Side-chain replacements in a minibinder against a bacterial antidote protein

The starting design is a helical minibinder of 85 residues that lays its first helix across a mostly helical site on its target, a putative addiction module antidote protein from bacteria. All structures and binding changes described here are computer predictions, not laboratory measurements.

Target sequence: MSKNFIDYQEELIECLKDPEEAVAYLNAALMDEDERVFLLALKNVLEAQGGNISKLAKKSQLNRENLYRILSKKGNPKLTSIKSVLNALNLELAVQSNKIKH

Starting design: MSEELKKKIRRIENKNWARLEVIKDDPSLYGRVKRIQEEQQKELWKVAEEAGEATPENVKKVMDEVDDIVDVYNKKIKEEMAKAQ

Folding the sequences together gives this model.
């Protein structure tokens, strides 16, 4: 990240407002062997989509504080909780074969 | 330098940033992983700066080179992360 620009976190959040970028980011994070990376990535996407936090909490039947706690690096949410959060963001979980060249 | 290449590199940087947030409370691991990620990102941007014209053959060659760099450094990152477990 170049000096004299907006903090990296602010720049990341702005990037993730674009749905295509948010999907690519989540998919990349999901491939990380440390599952905590995906949880934090999802939290960052929620922050970027920000105007929907109250709506997301209602859709997932979680309050905002519980939602962020579930997505923290110490969280261990059930698959149903992850699906509920993704669905509230108009996303779905899918599986694909590993075709990445190494 | 194509916008596709820039997007690919920025997406790698964004995931790297999330990993640093996960480990920021472990200063030793944070420092080691951050250094590896900085070298990866430096090499990726160097490839992007040196990329030639956007022909189909050149774009594929560059994307393959990017993937190779990513794989080398991701293995190093994985090893450091596993040590902290």
């Amino acid at each position: 990240m170049s000096k004299n620009f907006i903090d990296y976190q602010e720049e990341l959040i702005e990037c993730l407002k674009d749905p295509e970028e948010a999907v690519a980011y989540l998919n990349a994070a999901l491939m990380d062997e440390d599952e905590r990376v995906f949880l934090l990535a999802l939290k960052n996407v929620l922050e970027a989509q920000g105007g929907n936090i109250s709506k997301l909490a209602k859709k997932s039947q979680l309050n905002r504080e519980n939602l962020y706690r579930i997505l923290s690096k110490k969280g261990n949410p059930k698959l149903t909780s992850i699906k509920s959060v993704l669905n509230a963001l108009n996303l779905e979980l899918a599986v694909q074969s590993n075709k990445i060249k190494h | 330098m194509s916008e596709e290449l820039k997007k690919k590199i920025r997406r790698i940087e964004n995931k790297n940033w999330a990993r640093l947030e996960v480990i920021k409370d472990d200063p030793s691991l944070y420092g080691r992983v951050k250094r590896i990620q900085e070298e990866q990102q430096k090499e990726l941007w160097k490839v992007a700066e040196e990329a030639g014209e956007a022909t189909p053959e050149n774009v594929k060659k560059v994307m393959d080179e990017v993937d190779d760099i990513v794989d080398v450094y991701n293995k190093k990152i994985k090893e450091e992360m596993a040590k902290a477990q």

Along binder helix 1, Arg11 forms salt bridges with target Glu20 and Glu21, Asn14 rests against target Leu12 and Tyr25, and Lys15 meets target Ala28. Further on, Trp17 lies against target Tyr8, Arg19 pairs with target Asp32, and Val22 sits among target Arg36, Val37 and Leu40. Binder helix 3 reaches target Glu33 and Asp34. Each round makes one replacement in the working design, the best binder so far, and is judged against it.

1. What does R11H do in helix 1? Result: The variant underperforms the starting design in silico. Histidine still touches target Ala24 and hydrogen-bonds to target Glu21, but the arginine's salt bridges to target Glu20 and Glu21 are gone. A shorter, mostly neutral side chain probably suits this acidic patch less well.

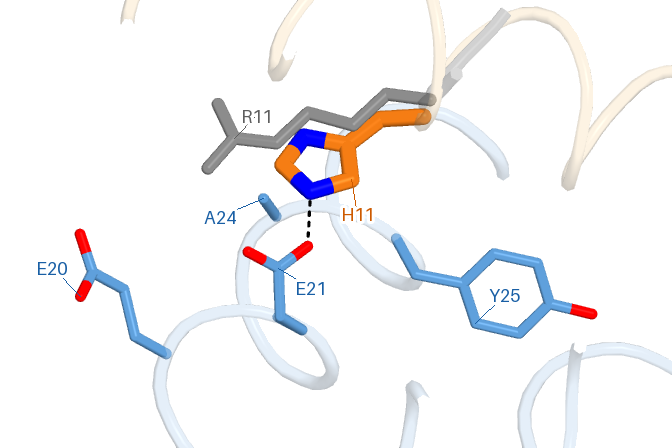
R11H beside target Glu20, Glu21, Ala24 and Tyr25, with the old side chain gray, the new one orange and target residues blue. Here and below, any dashes link polar atoms that lie close in one sampled model; the discussion ignores those that don't recur across predictions.

2. How does V22E, further along helix 1, fare? Result: It underperforms by a wide margin in silico. Valine fits against target Arg36, Val37 and Leu40, whereas the glutamate variant cannot be placed reliably on the target. The likely cost is burying a charge against nonpolar side chains, even with an arginine nearby.

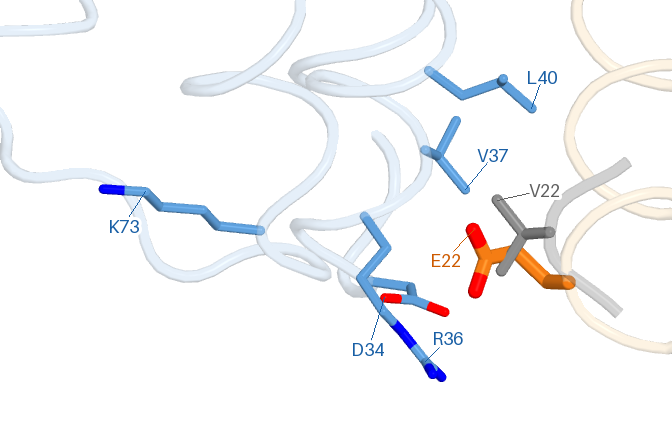
V22E with target Arg36, Val37, Leu40 and Lys73.

3. What follows from K15Y in helix 1? Result: In silico, it outperforms the starting design and becomes the working design. Lysine touched only target Ala28, while tyrosine covers target Ala28, Ala29, Asp32 and Val37 and hydrogen-bonds to that aspartate. A flat ring with a polar tip seems well matched to small nonpolar residues bordered by an acid. Nearby, binder Ala18 gains contact with target Tyr25, and binder Arg19 loses contact with target Val37.

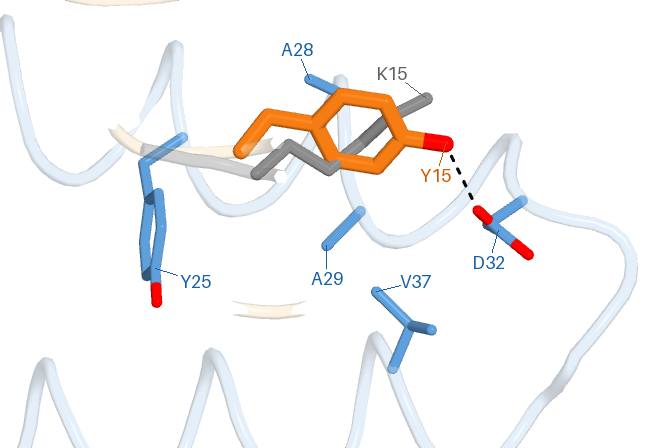
K15Y with target Ala28, Ala29, Asp32 and Val37.

4. How does the working design respond to V22Y? Result: The variant underperforms heavily in silico. Valine's fit against target Arg36, Val37 and Leu40 gives way to a complex with no dependable arrangement. The aromatic ring may simply be too large for this space.

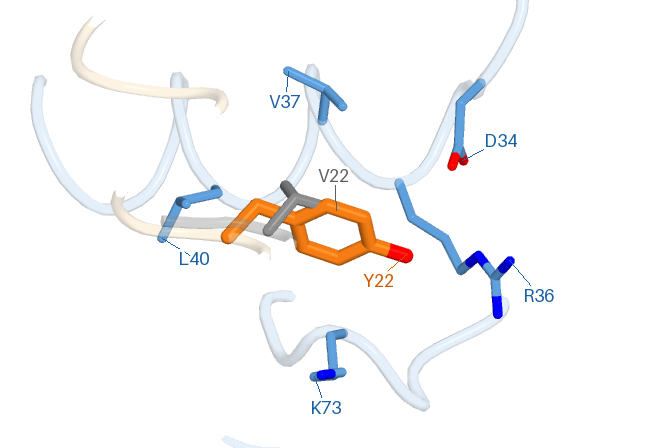
V22Y with target Arg36, Val37 and Leu40.

5. What is the effect of W17Q in helix 1? Result: The two designs perform about equally in silico, so the replacement is not kept. Tryptophan touches target Phe5 and Tyr8, and glutamine retains only the latter, while binder Arg19 regains target Val37. The large ring apparently adds little overall.

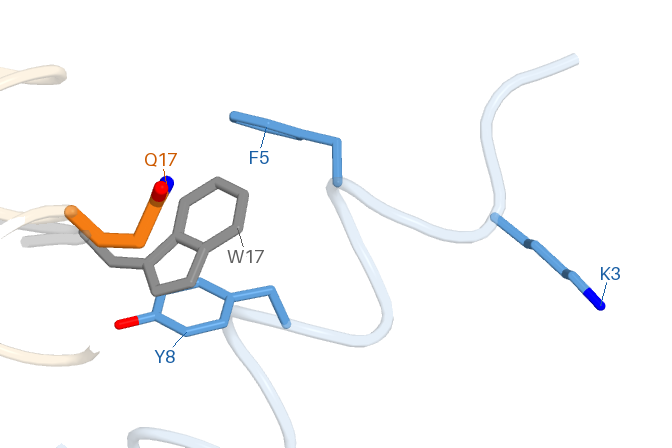
W17Q with target Lys3, Phe5 and Tyr8.

6. What does I69L do in helix 3? Result: It outperforms the working design in silico and is carried forward with Tyr15. Isoleucine had no consistent contact with the target, but leucine lies against target Tyr8. The two are the same size, so moving the branch one carbon outward probably helps the side chain reach the ring.

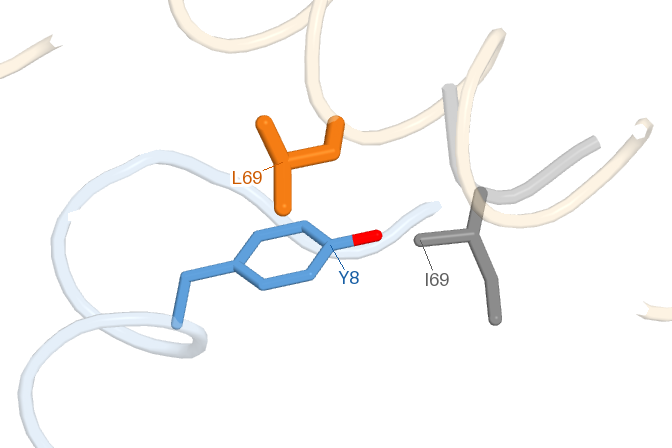
I69L near target Tyr8, with the old binder laid onto the new pose.

7. How does V22E fare with binder Tyr15 and Leu69 in place? Result: Again it underperforms greatly in silico. Where valine met target Arg36, Val37 and Leu40, glutamate leaves the binder's placement uncertain. The gains elsewhere do not seem to offset a charge in this largely nonpolar spot.

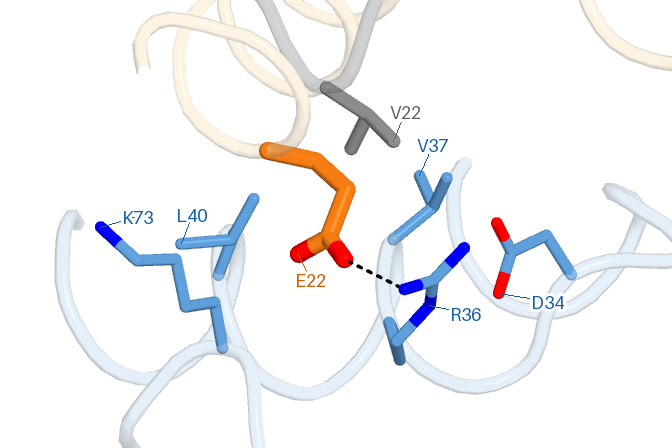
V22E with target Asp34, Arg36, Val37 and Leu40.

8. What comes of V72D in helix 3? Result: This replacement underperforms in silico. Valine rests against target Asn4, Phe5 and Tyr8, while aspartate makes no lasting contact, and binder Lys24 also loses target Phe5. A carboxylate presumably prefers water to this aromatic surface.

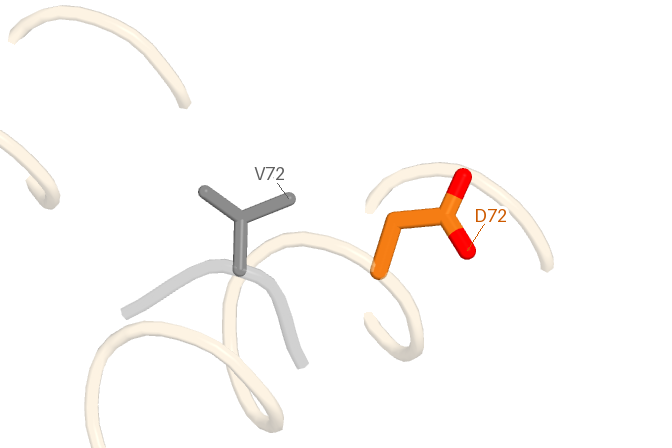
V72D with the old binder laid onto the new pose and no target residue close enough to draw.

9. What happens with R19E in helix 1? Result: It underperforms the working design by a large margin in silico. Arginine forms a salt bridge with target Asp32 and touches target Val37, whereas glutamate sets a negative charge beside that aspartate. Attraction probably turns into repulsion. Binder Tyr15 also loses target Val37, though binder Trp17 gains target Leu12.

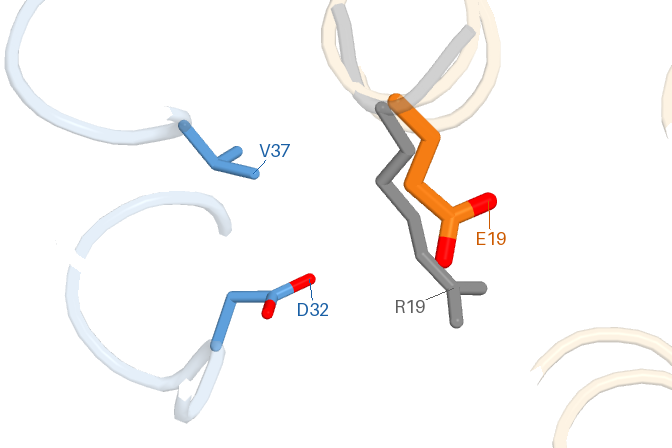
R19E with target Asp32 and Val37.

10. How does K76V in helix 3 compare? Result: It roughly matches the working design in silico and is not kept. Valine loses the lysine's contact with target Phe5, but binder Tyr73 now meets that ring and binder Asp25 settles against target Lys73. These changes may balance out.

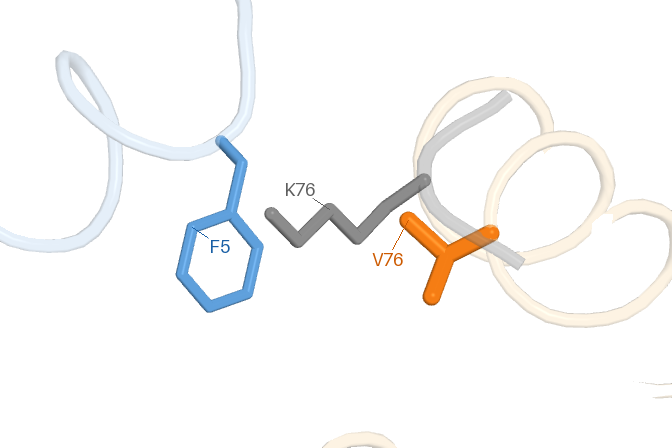
K76V with target Phe5.

11. What does K7H do near the start of helix 1? Result: In silico, the variant underperforms sharply. Lysine only grazes target Glu20 and Glu21, histidine grazes just the latter, and binder Lys24 loses target Phe5. Removing a positive charge near the acidic patch may matter, but such faint contacts do not explain the size of the drop.

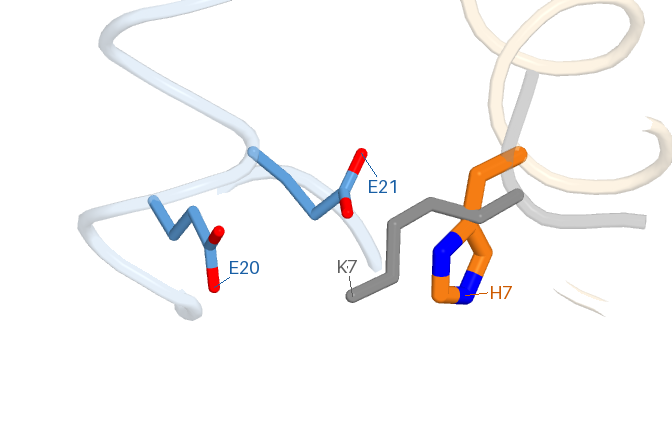
K7H with target Glu20 and Glu21.

12. What follows from D68E in helix 3? Result: Performance is about level in silico, and the working design stands. Aspartate only brushes target Tyr8, and glutamate has no steady contact. The charge is unchanged and the position peripheral, which may be why the added length matters little.

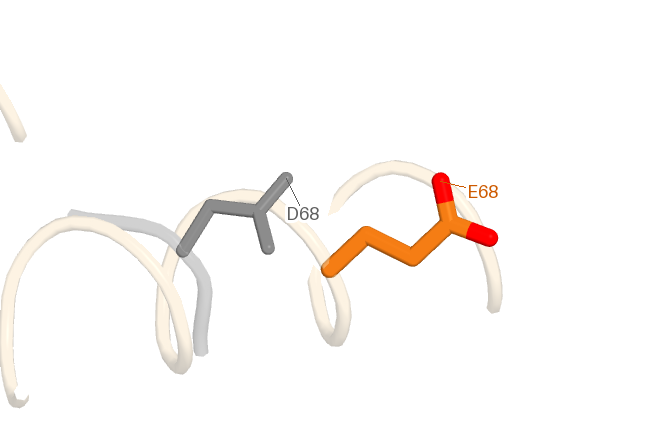
D68E with the old binder laid onto the new pose and no target residue near enough to show.

13. How does R19N fare? Result: It underperforms severely in silico. Asparagine hardly reaches target Asp32 and Val37, so the arginine's salt bridge and packing are lost, and binder Tyr15 again loses target Val37. A new salt bridge from binder Lys78 to target Asp32 does not make up for this. Since a neutral residue also does poorly, repulsion is probably only part of the story in round 9.

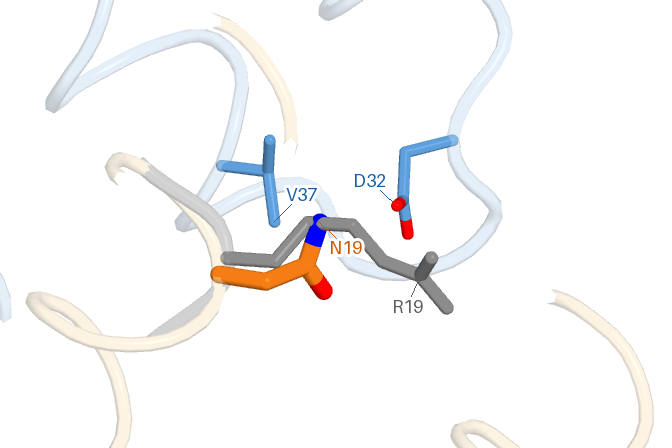
R19N with target Asp32 and Val37.

14. What is the effect of K76R? Result: The variant is about even with the working design in silico, and lysine stays. Arginine keeps the charge but gives up the contact with target Phe5. Together with K76V, this suggests that the contact is dispensable.

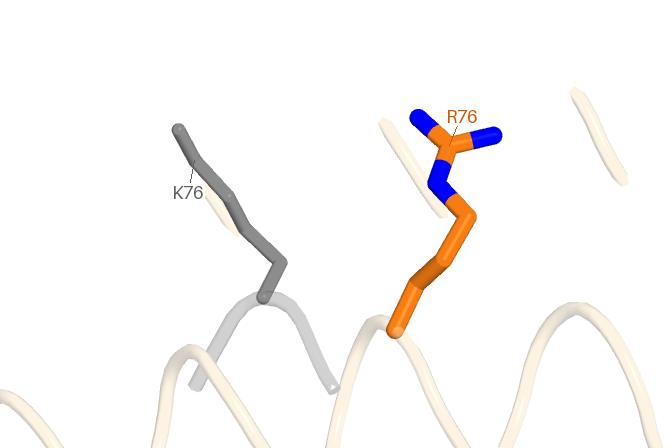
K76R with the old binder laid onto the new pose and no target residue within drawing range.

15. What comes of N14E in helix 1? Result: It underperforms by a long way in silico. Asparagine is tucked against target Leu12 and Tyr25, and with glutamate no trustworthy complex emerges. A longer, charged side chain is probably hard to accommodate there, though size and charge cannot be separated.

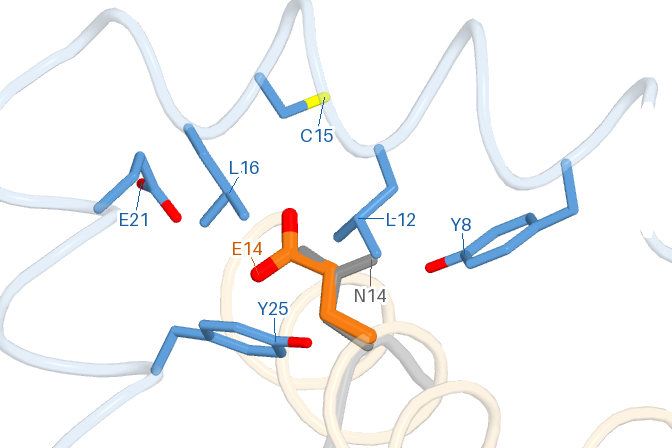
N14E with target Tyr8, Leu12, Glu21 and Tyr25.

16. What does W17Q do with binder Leu69 present? Result: This time it outperforms the working design in silico and is carried forward. Tryptophan touched target Phe5 and Tyr8 and hydrogen-bonded to target Gln9. Glutamine lies against target Tyr8 and hydrogen-bonds to its backbone. Binder Arg10 gains a salt bridge to target Glu11 while nearing the like-charged target Lys3, and binder Arg32 pairs with target Glu33. Only I69L distinguishes this from round 5, so binder positions 17 and 69 may influence each other through their shared partner, target Tyr8.

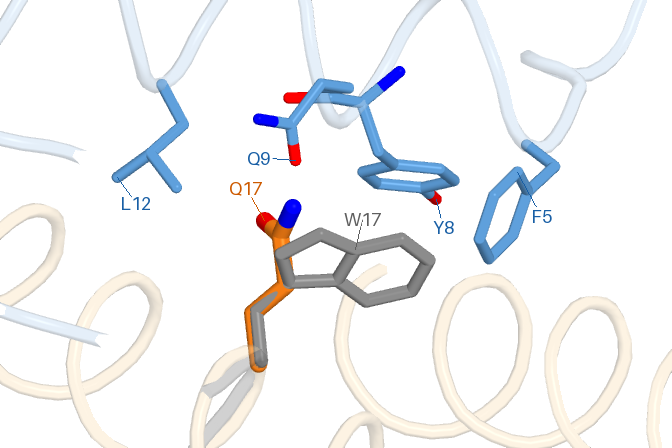
W17Q with target Phe5, Tyr8, Gln9 and Leu12.

17. How does the working design respond to R11N? Result: The variant underperforms heavily in silico. Asparagine keeps target Ala24 and hydrogen-bonds to the backbone of target Tyr25, but the salt bridges to target Glu20 and Glu21 vanish and the binder shifts. Binder Arg10 parts from target Glu11 and Lys3, and binder Gln17 loses its hydrogen bond, while binder Lys78 pairs with target Glu33. As with histidine, a hydrogen bond seems a poor substitute for the arginine's charge and reach.

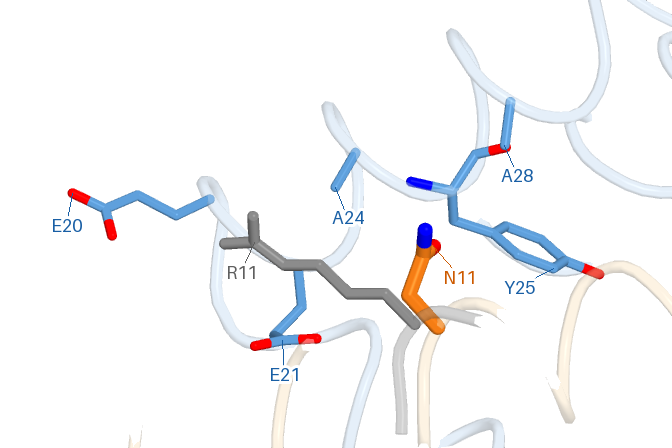
R11N with target Glu20, Glu21, Ala24 and Tyr25.

18. What happens with V72I? Result: It performs much like the working design in silico and is not kept. Isoleucine holds target Phe5 and Tyr8 but not Asn4. Binder Gln17 loses its hydrogen bond, and binder Arg32 its salt bridge. Set beside V72D, this suggests that nonpolar character matters more here than exact size.

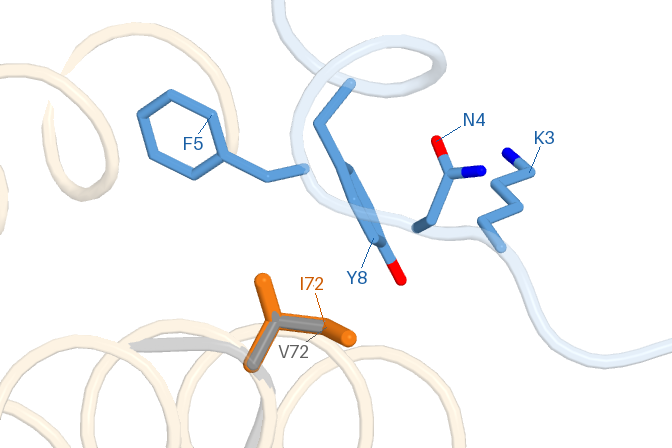
V72I with target Lys3, Asn4, Phe5 and Tyr8.

19. How does L69H compare? Result: The two are about level in silico, so leucine stays. Histidine still lies against target Tyr8, though the backbone hydrogen bond seen with leucine is absent. Binder Arg10 leaves target Glu11 and Lys3, binder Arg11 rests against target Glu21, and binder Arg32 trades target Glu33 for Asp34 while nearing target Arg36. Reaching target Tyr8, as leucine and histidine do and isoleucine did not, may be what counts.

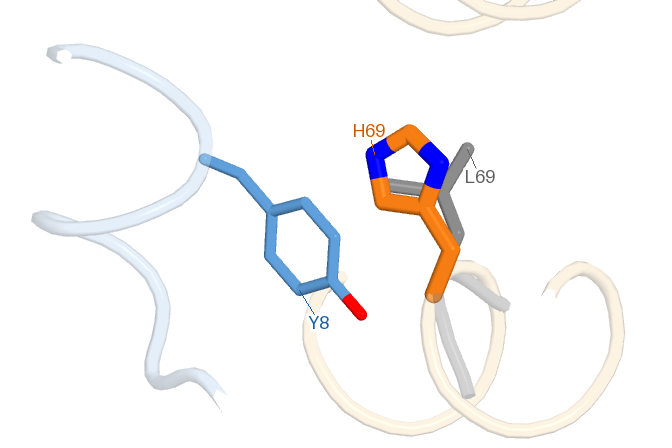
L69H with target Tyr8.

The best design in the series carries K15Y, W17Q and I69L. It far outperforms the starting design in silico, and its interface is predicted with confidence.

Final design: MSEELKKKIRRIENYNQARLEVIKDDPSLYGRVKRIQEEQQKELWKVAEEAGEATPENVKKVMDEVDDLVDVYNKKIKEEMAKAQ

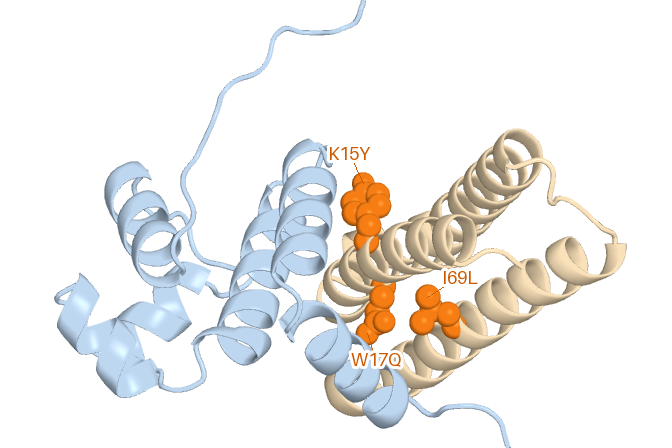
The whole final complex, with the target pale blue, the binder pale orange and the side chains that differ from the start as orange spheres.

The predictions favor a binder whose first helix offers long, positive side chains to the target's acids: Arg11 for target Glu20 and Glu21, and Arg19 for target Asp32. Binder Lys7 is also preferred to histidine, for less clear reasons. On the same helix, they favor compact, uncharged residues, with Asn14 against target Leu12 and Tyr25 and Val22 against target Arg36 and Val37, and they favor a tyrosine at position 15 over target Ala28, Ala29 and Val37.

Around target Phe5 and Tyr8, the preferred binder has valine or isoleucine at 72, leucine or histidine at 69 and, with Leu69 present, glutamine at 17. Binder positions 68 and 76 tolerate the replacements tried. For predicted binding, avoid acids at binder positions 14, 19, 22 and 72, a bulky ring at 22, and the loss of positive charge at 7, 11 or 19.